Researcher: The target is a CARD domain-containing protein from teleost fish, possibly just one domain of it: MSDISESIKDAVISVLPSVPEETLTLLVETILHQGVESKDDLQYIREQEIAEVIRPIQCRKLLNAWK

The starting binder is a nanobody: EVQLVESGGGLVQTGDSLRLSCAASGSISISNLVAWFRQAPGKQRELVARVTSDDSAGYADFAKVRFTISRDTAKQTVYLQMSSLRPEDTAVYYCAVLASRTLYWGQGTQVTVSS

Modelled complex:
């Protein structure tokens, strides 16, 4: 869904504004693959699910913001 | 040194199938996250499919039904099986591998689907 995908993209950019576009695309798809259906679901993402795509500090910034 | 070489592109008809291959050489491992992207004329490069190091595959909406990403680590090769091709699938298809948070890219292979 483009609305959910765009919402997740916005939620990432608000925390990590400098992420290259291709990396952002991979990250959003990886998050959608976990079964996220709304922005509220982002609070359930675990570091291990996104760690392959972005650096550990970036993971922690996102997860902390999404709690 | 790292090299990714795509092959299998070409000119096909609407409804045809095509299998793209991406051969990895040098120190890069395709056990990492691997992905296919595509770029049509005048458009931004877009994700087609990816497979994570734990073999979890994900697809863009346009690809979910018609395309399958896979890999053969023994052959160091990544594949994209494309079926029911349509003219809007016309693009240069790029293989990418994510290693140490850096995307390594192949040179691309042209896929052209005629109506």
């Amino acid at each position: 869904m483009s609305d959910i995908s765009e919402s997740i993209k916005d939620a990432v950019i608000s925390v990590l504004p400098s992420v290259p576009e291709e990396t952002l695309t991979l990250l959003v798809e990886t998050i959608l693959h976990q079964g996220v259906e709304s922005k509220d679901d982002l609070q359930y993402i675990r570091e291990q699910e996104i760690a392959e795509v972005i650096r550990p500090i970036q993971c922690r910034k996102l997860l902390n913001a999404w709690k | 040194e790292v090299q990714l070489v795509e092959s299998g592109g070409g000119l096909v008809q609407t409804g045809d199938s095509l299998r793209l291959s991406c051969a990895a050489s040098g120190s890069i491992s395709i056990s990492n996250l691997v992905a296919w992207f595509r770029q049509a004329p005048g458009k931004q490069r877009e994700l087609v499919a990816r497979v994570t190091s734990d073999d979890s595959a994900g697809y863009a909406d346009f690809a979910k039904v018609r395309f399958t990403i896979s890999r053969d680590t023994a052959k160091q090769t990544v594949y994209l099986q494309m079926s029911s091709l349509r003219p809007e699938d016309t693009a240069v298809y790029y293989c990418a591998v994510l290693a140490s948070r850096t995307l390594y890219w192949g040179q691309g292979t042209q896929v052209t689907v005629s109506s």

Where does it sit?

Modeller: On a mostly helical patch of the target: Glu22 to His33, plus Ala51 to Pro56, where Ile54 and Arg55 lie in a loop. Numbering is sequential along each chain, not by an antibody scheme. All structures and binding effects here are predictions, not measurements.

Researcher: The first trial puts leucine in place of Thr52, in the binder's CDR2. What happens?

Modeller: Predicted binding is essentially unchanged, so the start remains the running best. Threonine only grazes the target's Glu52. Leucine rests against it and Thr30, but a greasy group apparently earns little between these polar residues.

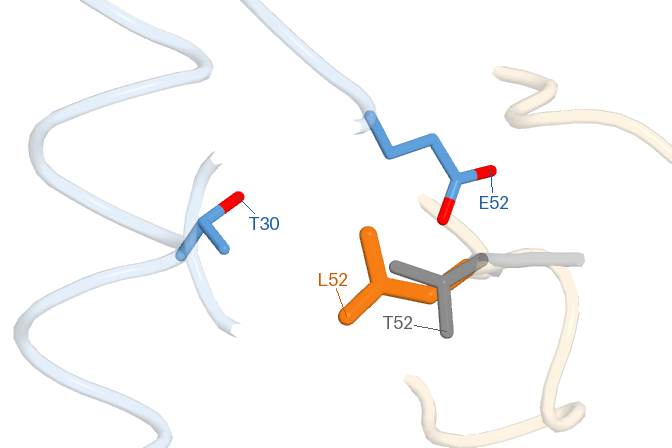
Leucine in place of Thr52 near target Thr30 and Glu52, with the old side chain gray, the new orange and target residues blue. Dashes in these pictures mark polar contacts in a single prediction; the discussion ignores those that don't recur across predictions.

Researcher: And glutamine in place of Ser56, also in CDR2?

Modeller: It comes out level in the prediction and is not kept. Serine hydrogen-bonds to the target's His33, while the longer glutamine simply leans on it, apparently an even trade.

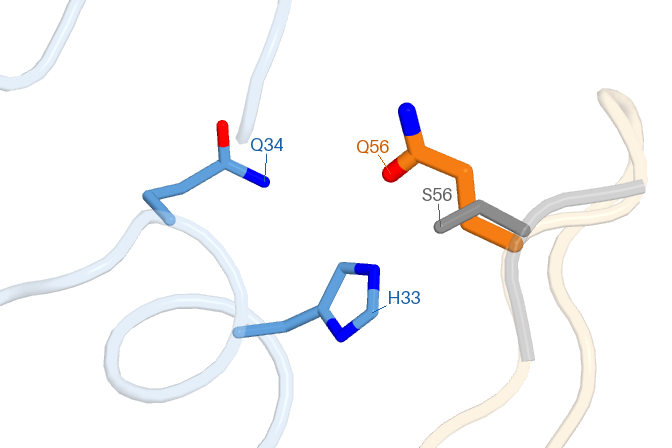
Glutamine in place of Ser56, with target His33 and Gln34.

Researcher: What about CDR3, with aspartate in place of Ser100, tyrosine in place of Arg101 and valine in place of Thr102?

Modeller: That is a large predicted gain, and the new running best. Tyrosine gives up arginine's hydrogen bonds to the backbone of target Ala51 and Ile54, but lies against Val53 as well as Ile54 and Arg55. Asp100 brushes Arg55, and Val102 makes no lasting contact. Removing a positive charge beside Arg55 and adding a negative one may help, though no substitution is isolated.

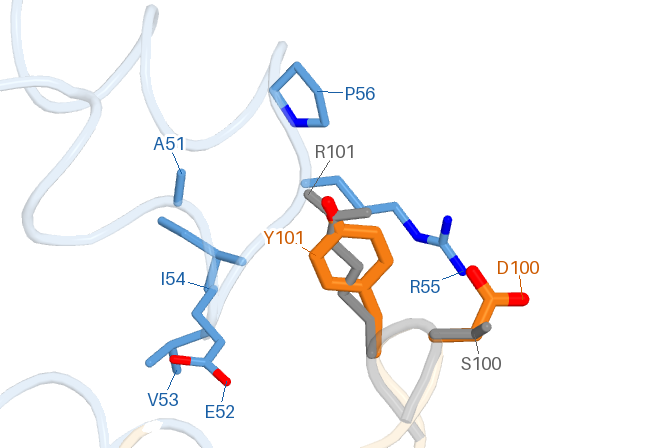
Tyrosine in place of Arg101 and aspartate in place of Ser100, with target Ala51 to Pro56.

Researcher: Then glycine in place of Ser53, proline in place of Ala57, serine in place of Asp100 and arginine in place of Tyr101?

Modeller: This is expected to be a much weaker binder and is dropped. No reliable pose emerges, so the new contacts are unknown. It removes the ring beside target Arg55 and the serine hydroxyl facing Glu52, and either could matter.

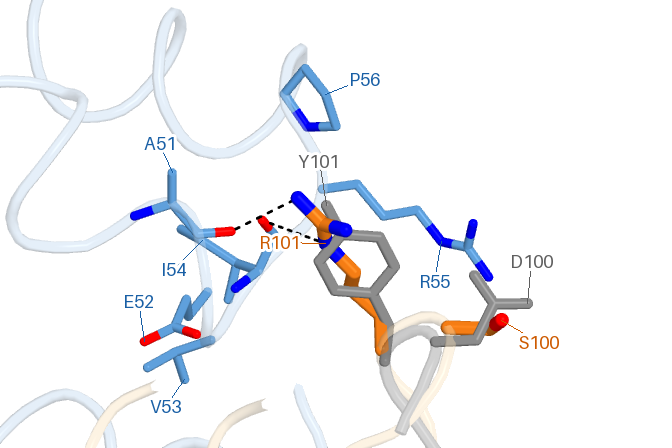
Arginine in place of Tyr101 and serine in place of Asp100, with target Ala51 to Pro56.

Researcher: How does asparagine in place of the binder's Thr52 fare?

Modeller: It comes out ahead in the prediction and becomes the running best. Its amide hydrogen-bonds to the target's Glu52, which threonine hardly reached. Leucine's contact brought nothing here, so the polar pairing probably explains the gain, even though binder Ser56 loses its bond to His33.

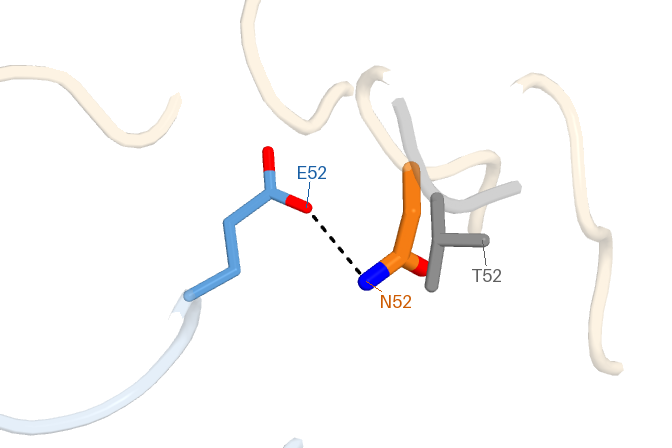
Asparagine in place of Thr52, with target Glu52.

Researcher: What of proline in place of Ser53, isoleucine in place of Leu98 and phenylalanine in place of Leu103?

Modeller: A large predicted loss, so none is kept. Proline has neither a hydroxyl nor a backbone NH, and the hydrogen bonds to target Glu52 disappear, as does the one from binder Leu33. In CDR3, residue 98 moves from target Val53 to Leu26, and Phe103 additionally reaches Thr23, while framework Phe37 loses Glu22 and Leu26. The larger ring may crowd that patch.

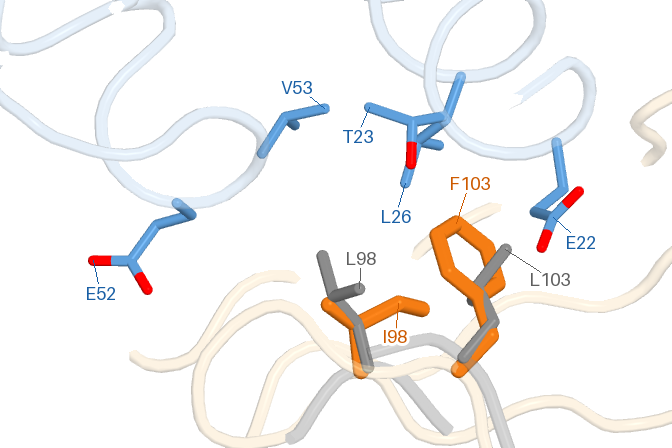
Phenylalanine in place of Leu103 and isoleucine in place of Leu98, with target Glu22, Thr23, Leu26, Glu52 and Val53.

Researcher: And valine in place of Ile28, in CDR1?

Modeller: The prediction hardly moves, and isoleucine stays. Neither side chain has a persistent contact with the target, so trimming a methyl group plausibly matters little.

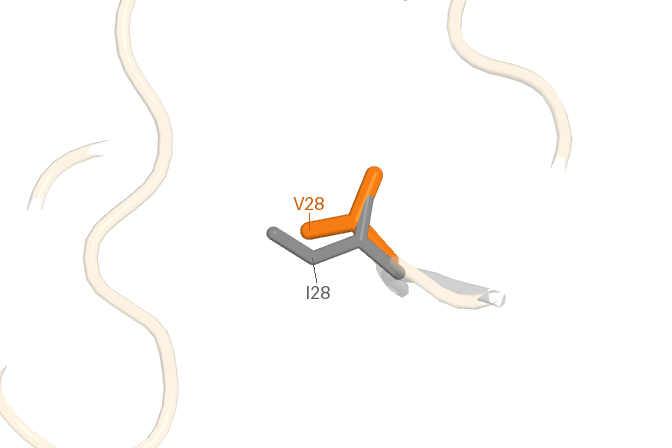
Valine in place of Ile28, with no target residue close enough to draw.

Researcher: Suppose we take proline in place of Arg50, lysine in place of Tyr59, histidine in place of Tyr101 and phenylalanine in place of Leu103?

Modeller: That comes out far behind in the prediction and is discarded. Its placement is too uncertain to read contacts from. Proline cannot reproduce Arg50's salt bridge with target Glu29 and may distort CDR2, but the other substitutions also alter interface residues.

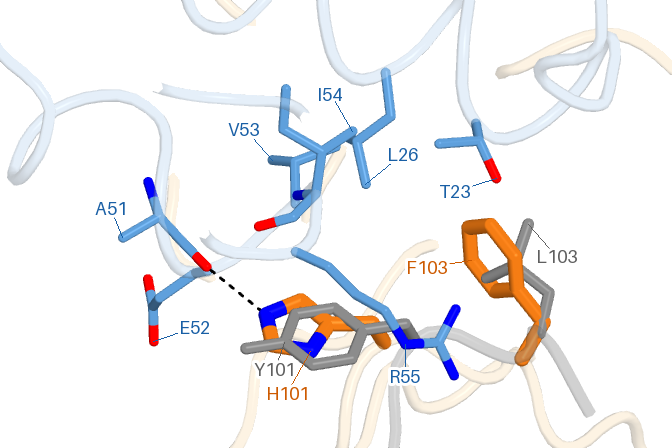
Histidine in place of Tyr101 and phenylalanine in place of Leu103, with target Thr23, Leu26 and Ala51 to Arg55.

Researcher: What about tryptophan in place of Ala35, histidine in place of Asn52, histidine in place of Gly58 and glutamine in place of Tyr101?

Modeller: It is a far poorer predicted binder, so the running best stands. There is no dependable pose. Ala35 and Gly58 sit just beside the target, near Leu26 and Glu29 respectively, and may lack room for rings. Asn52's amide and Tyr101's aromatic face are also gone.

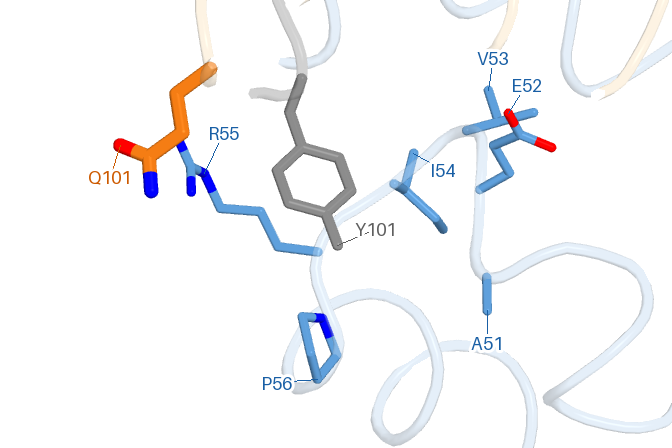
Glutamine in place of Tyr101, laid onto the earlier design's pose, with target Ala51 to Pro56.

Researcher: And lysine in place of Asn32, tryptophan in place of Ala35, methionine in place of Leu98 and alanine in place of Tyr101?

Modeller: The predicted loss is large, and these are set aside. The binder finds no convincing position. Alanine is too small to cover target Val53 to Arg55 as tyrosine does, and Trp35 may again be too bulky, but the causes cannot be separated.

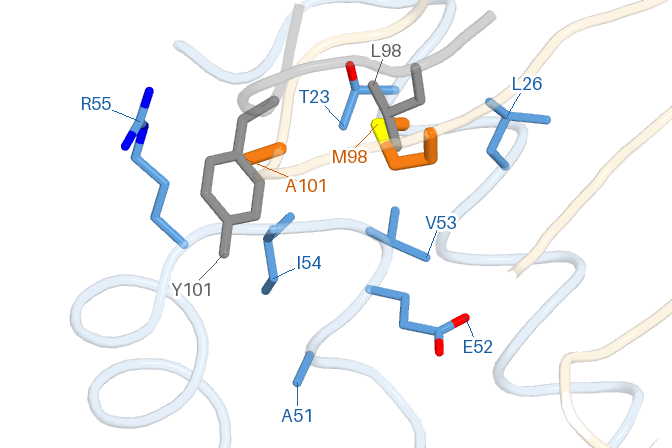
Alanine in place of Tyr101 and methionine in place of Leu98, with target Thr23, Leu26 and Ala51 to Arg55.

Researcher: How about valine in place of Ile28, glycine in place of Asn52 and isoleucine in place of Ala57?

Modeller: This falls far behind in the prediction and is not adopted. Glycine forfeits the hydrogen bond to target Glu52, and binder Arg50 loses its salt bridge to Glu29, though Ile57's backbone bonds to His33. Val28 was neutral alone, which points to the CDR2 substitutions.

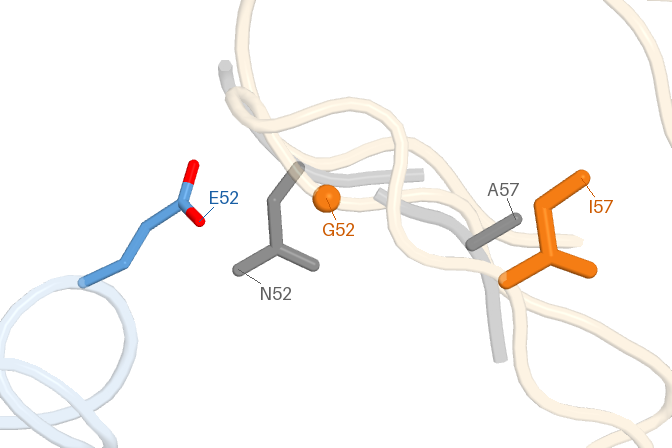
Glycine in place of Asn52 and isoleucine in place of Ala57, with target Glu52.

Researcher: Next, isoleucine in place of Asn52, asparagine in place of Ser53, serine in place of Ala57 and arginine in place of Tyr101?

Modeller: Expect a much weaker binder, so nothing carries forward. Ile52 trades target Glu52 for His33. Asn53 still bonds to Glu52, but the backbone bonds from binder positions 33 and 53 are lost. Arg101 regains its bonds to the backbone of target Ala51 and Ile54, while bringing positive charge back beside Arg55, which may count against it.

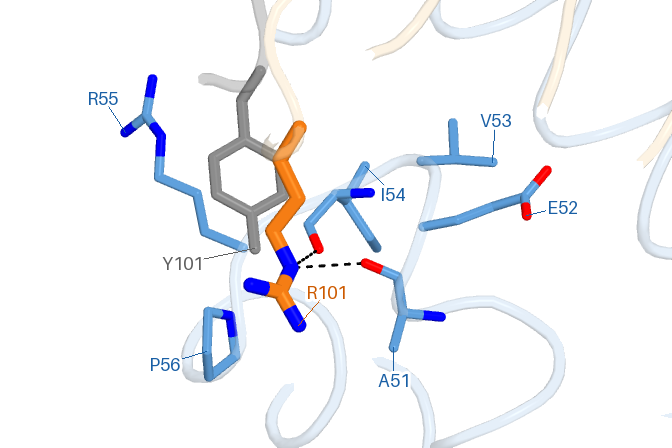
Arginine in place of Tyr101, with target Ala51 to Pro56.

Researcher: What happens with serine in place of Asp54, leucine in place of Ala57, glutamine in place of Ala99 and tryptophan in place of Tyr101?

Modeller: It is a better predicted binder and takes over as the running best. Tryptophan hydrogen-bonds to the backbone of target Ala51 and Ile54 and lies across Ile54, Arg55 and Pro56. It combines a donor, like arginine, with an uncharged ring, like tyrosine. Binder Ser56 regains its bond to His33, while Asn52 loses its bond to Glu52. The other new side chains have little or no target contact, so tryptophan is the likeliest contributor, though it is not tested alone.

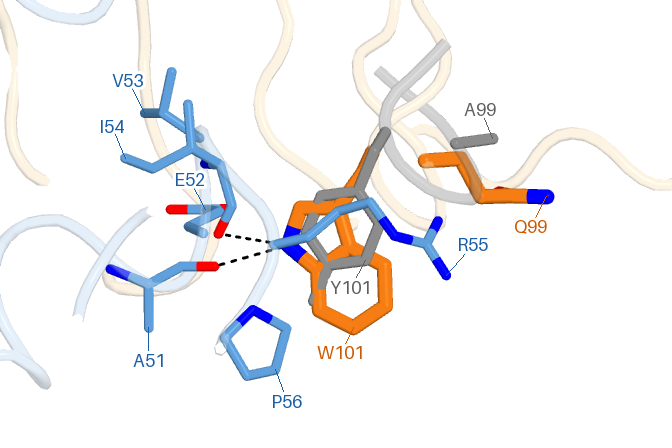
Tryptophan in place of Tyr101 and glutamine in place of Ala99, with target Ala51 to Pro56.

Researcher: And histidine in place of Leu33, histidine in place of Arg50, lysine in place of Gly58 and aspartate in place of Trp101?

Modeller: These bring a large predicted loss and are rejected. No trustworthy pose remains. The set removes the leucine against target Leu26, the arginine paired with Glu29 and the ring on the loop. An acid offered to Arg55 apparently cannot make up for all that.

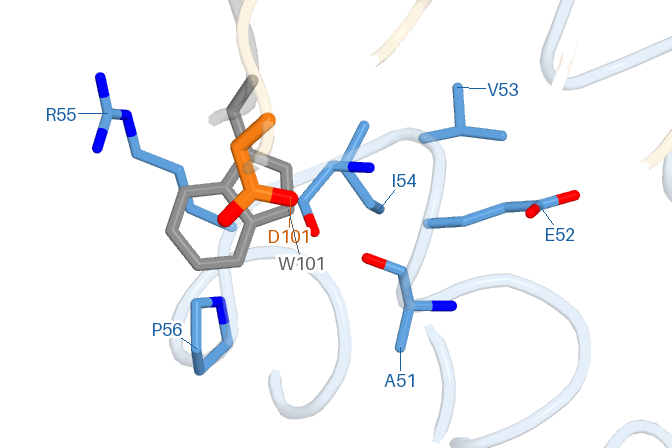
Aspartate in place of Trp101, with target Ala51 to Pro56.

Researcher: What of isoleucine in place of Ser53, histidine in place of Ser56, proline in place of Leu57 and serine in place of Asp100?

Modeller: The design comes out behind in the prediction and is not kept. Ile53 retains the backbone bond to target Glu52 but has no hydroxyl, and binder Leu33's bond there goes too. His56 no longer bonds to target His33, and Ser100 is out of touch with Arg55. Together these lost polar contacts may explain it.

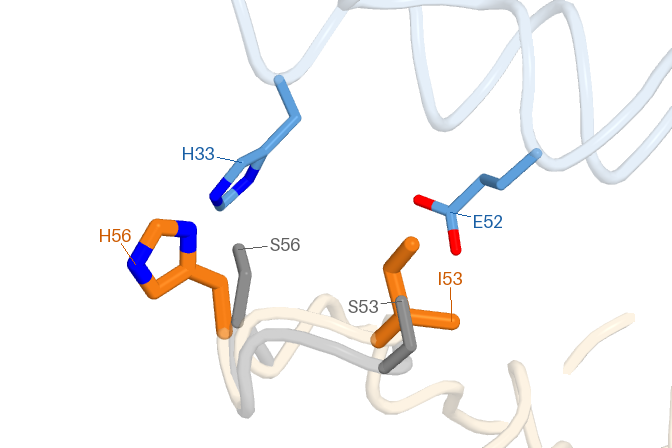
Isoleucine in place of Ser53 and histidine in place of Ser56, with target His33 and Glu52.

Researcher: Then arginine in place of Asn32, lysine in place of Arg50, arginine in place of Asn52 and alanine in place of Gly58?

Modeller: It is expected to be a far weaker binder, and the running best holds. Lys50 and Arg52 both form salt bridges with target Glu29, Ala58 rests against it, and lysine also bonds to Thr30 and Leu26's backbone. Binder Ser56 loses its bond to His33, but the contacts do not explain so large a drop.

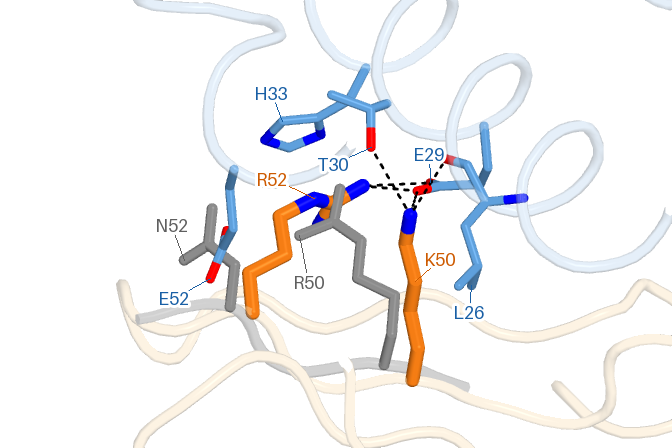
Lysine in place of Arg50 and arginine in place of Asn52, with target Leu26, Glu29, Thr30, His33 and Glu52.

Researcher: Which design is best overall?

Modeller: The one carrying Asn52, Ser54, Leu57, Gln99, Asp100, Trp101 and Val102. It has a confidently modelled interface and is expected to be a much stronger binder than the start: EVQLVESGGGLVQTGDSLRLSCAASGSISISNLVAWFRQAPGKQRELVARVNSSDSLGYADFAKVRFTISRDTAKQTVYLQMSSLRPEDTAVYYCAVLQDWVLYWGQGTQVTVSS

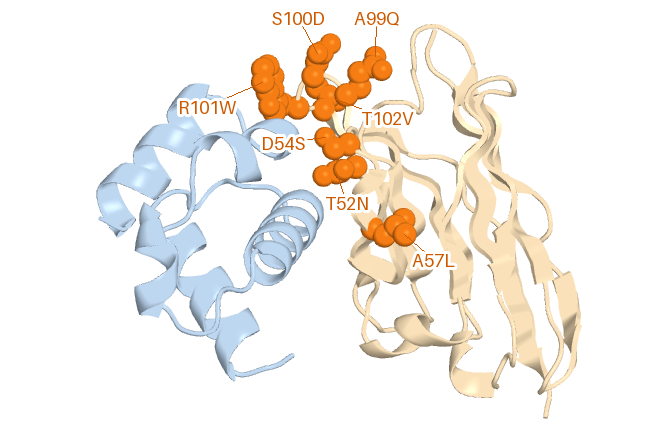
The final complex, with the target pale blue, the binder pale orange and side chains that differ from the start as orange spheres.

Researcher: So what does this target want from a binder?

Modeller: The predictions favor a large, uncharged aromatic at binder position 101, ideally one that can donate a hydrogen bond to the target backbone at Ala51 and Ile54. Around target Leu26, they favor keeping the binder's hydrophobic Leu33, Phe37, Leu47 and Leu103, with Leu98 against Val53 and Trp105 against Glu22. The target's acids suit specific partners: Arg50 for Glu29, and Ser53 with the backbone of Leu33 for Glu52. Asparagine helps at binder position 52, although its hydrogen bond does not persist in the final design.

They disfavor designs that give up the large ring at 101, put prolines in CDR2, add bulk at 35 or 58, or crowd positive charges around Glu29. Those warnings all come from combined substitutions, so each is tentative for any single position.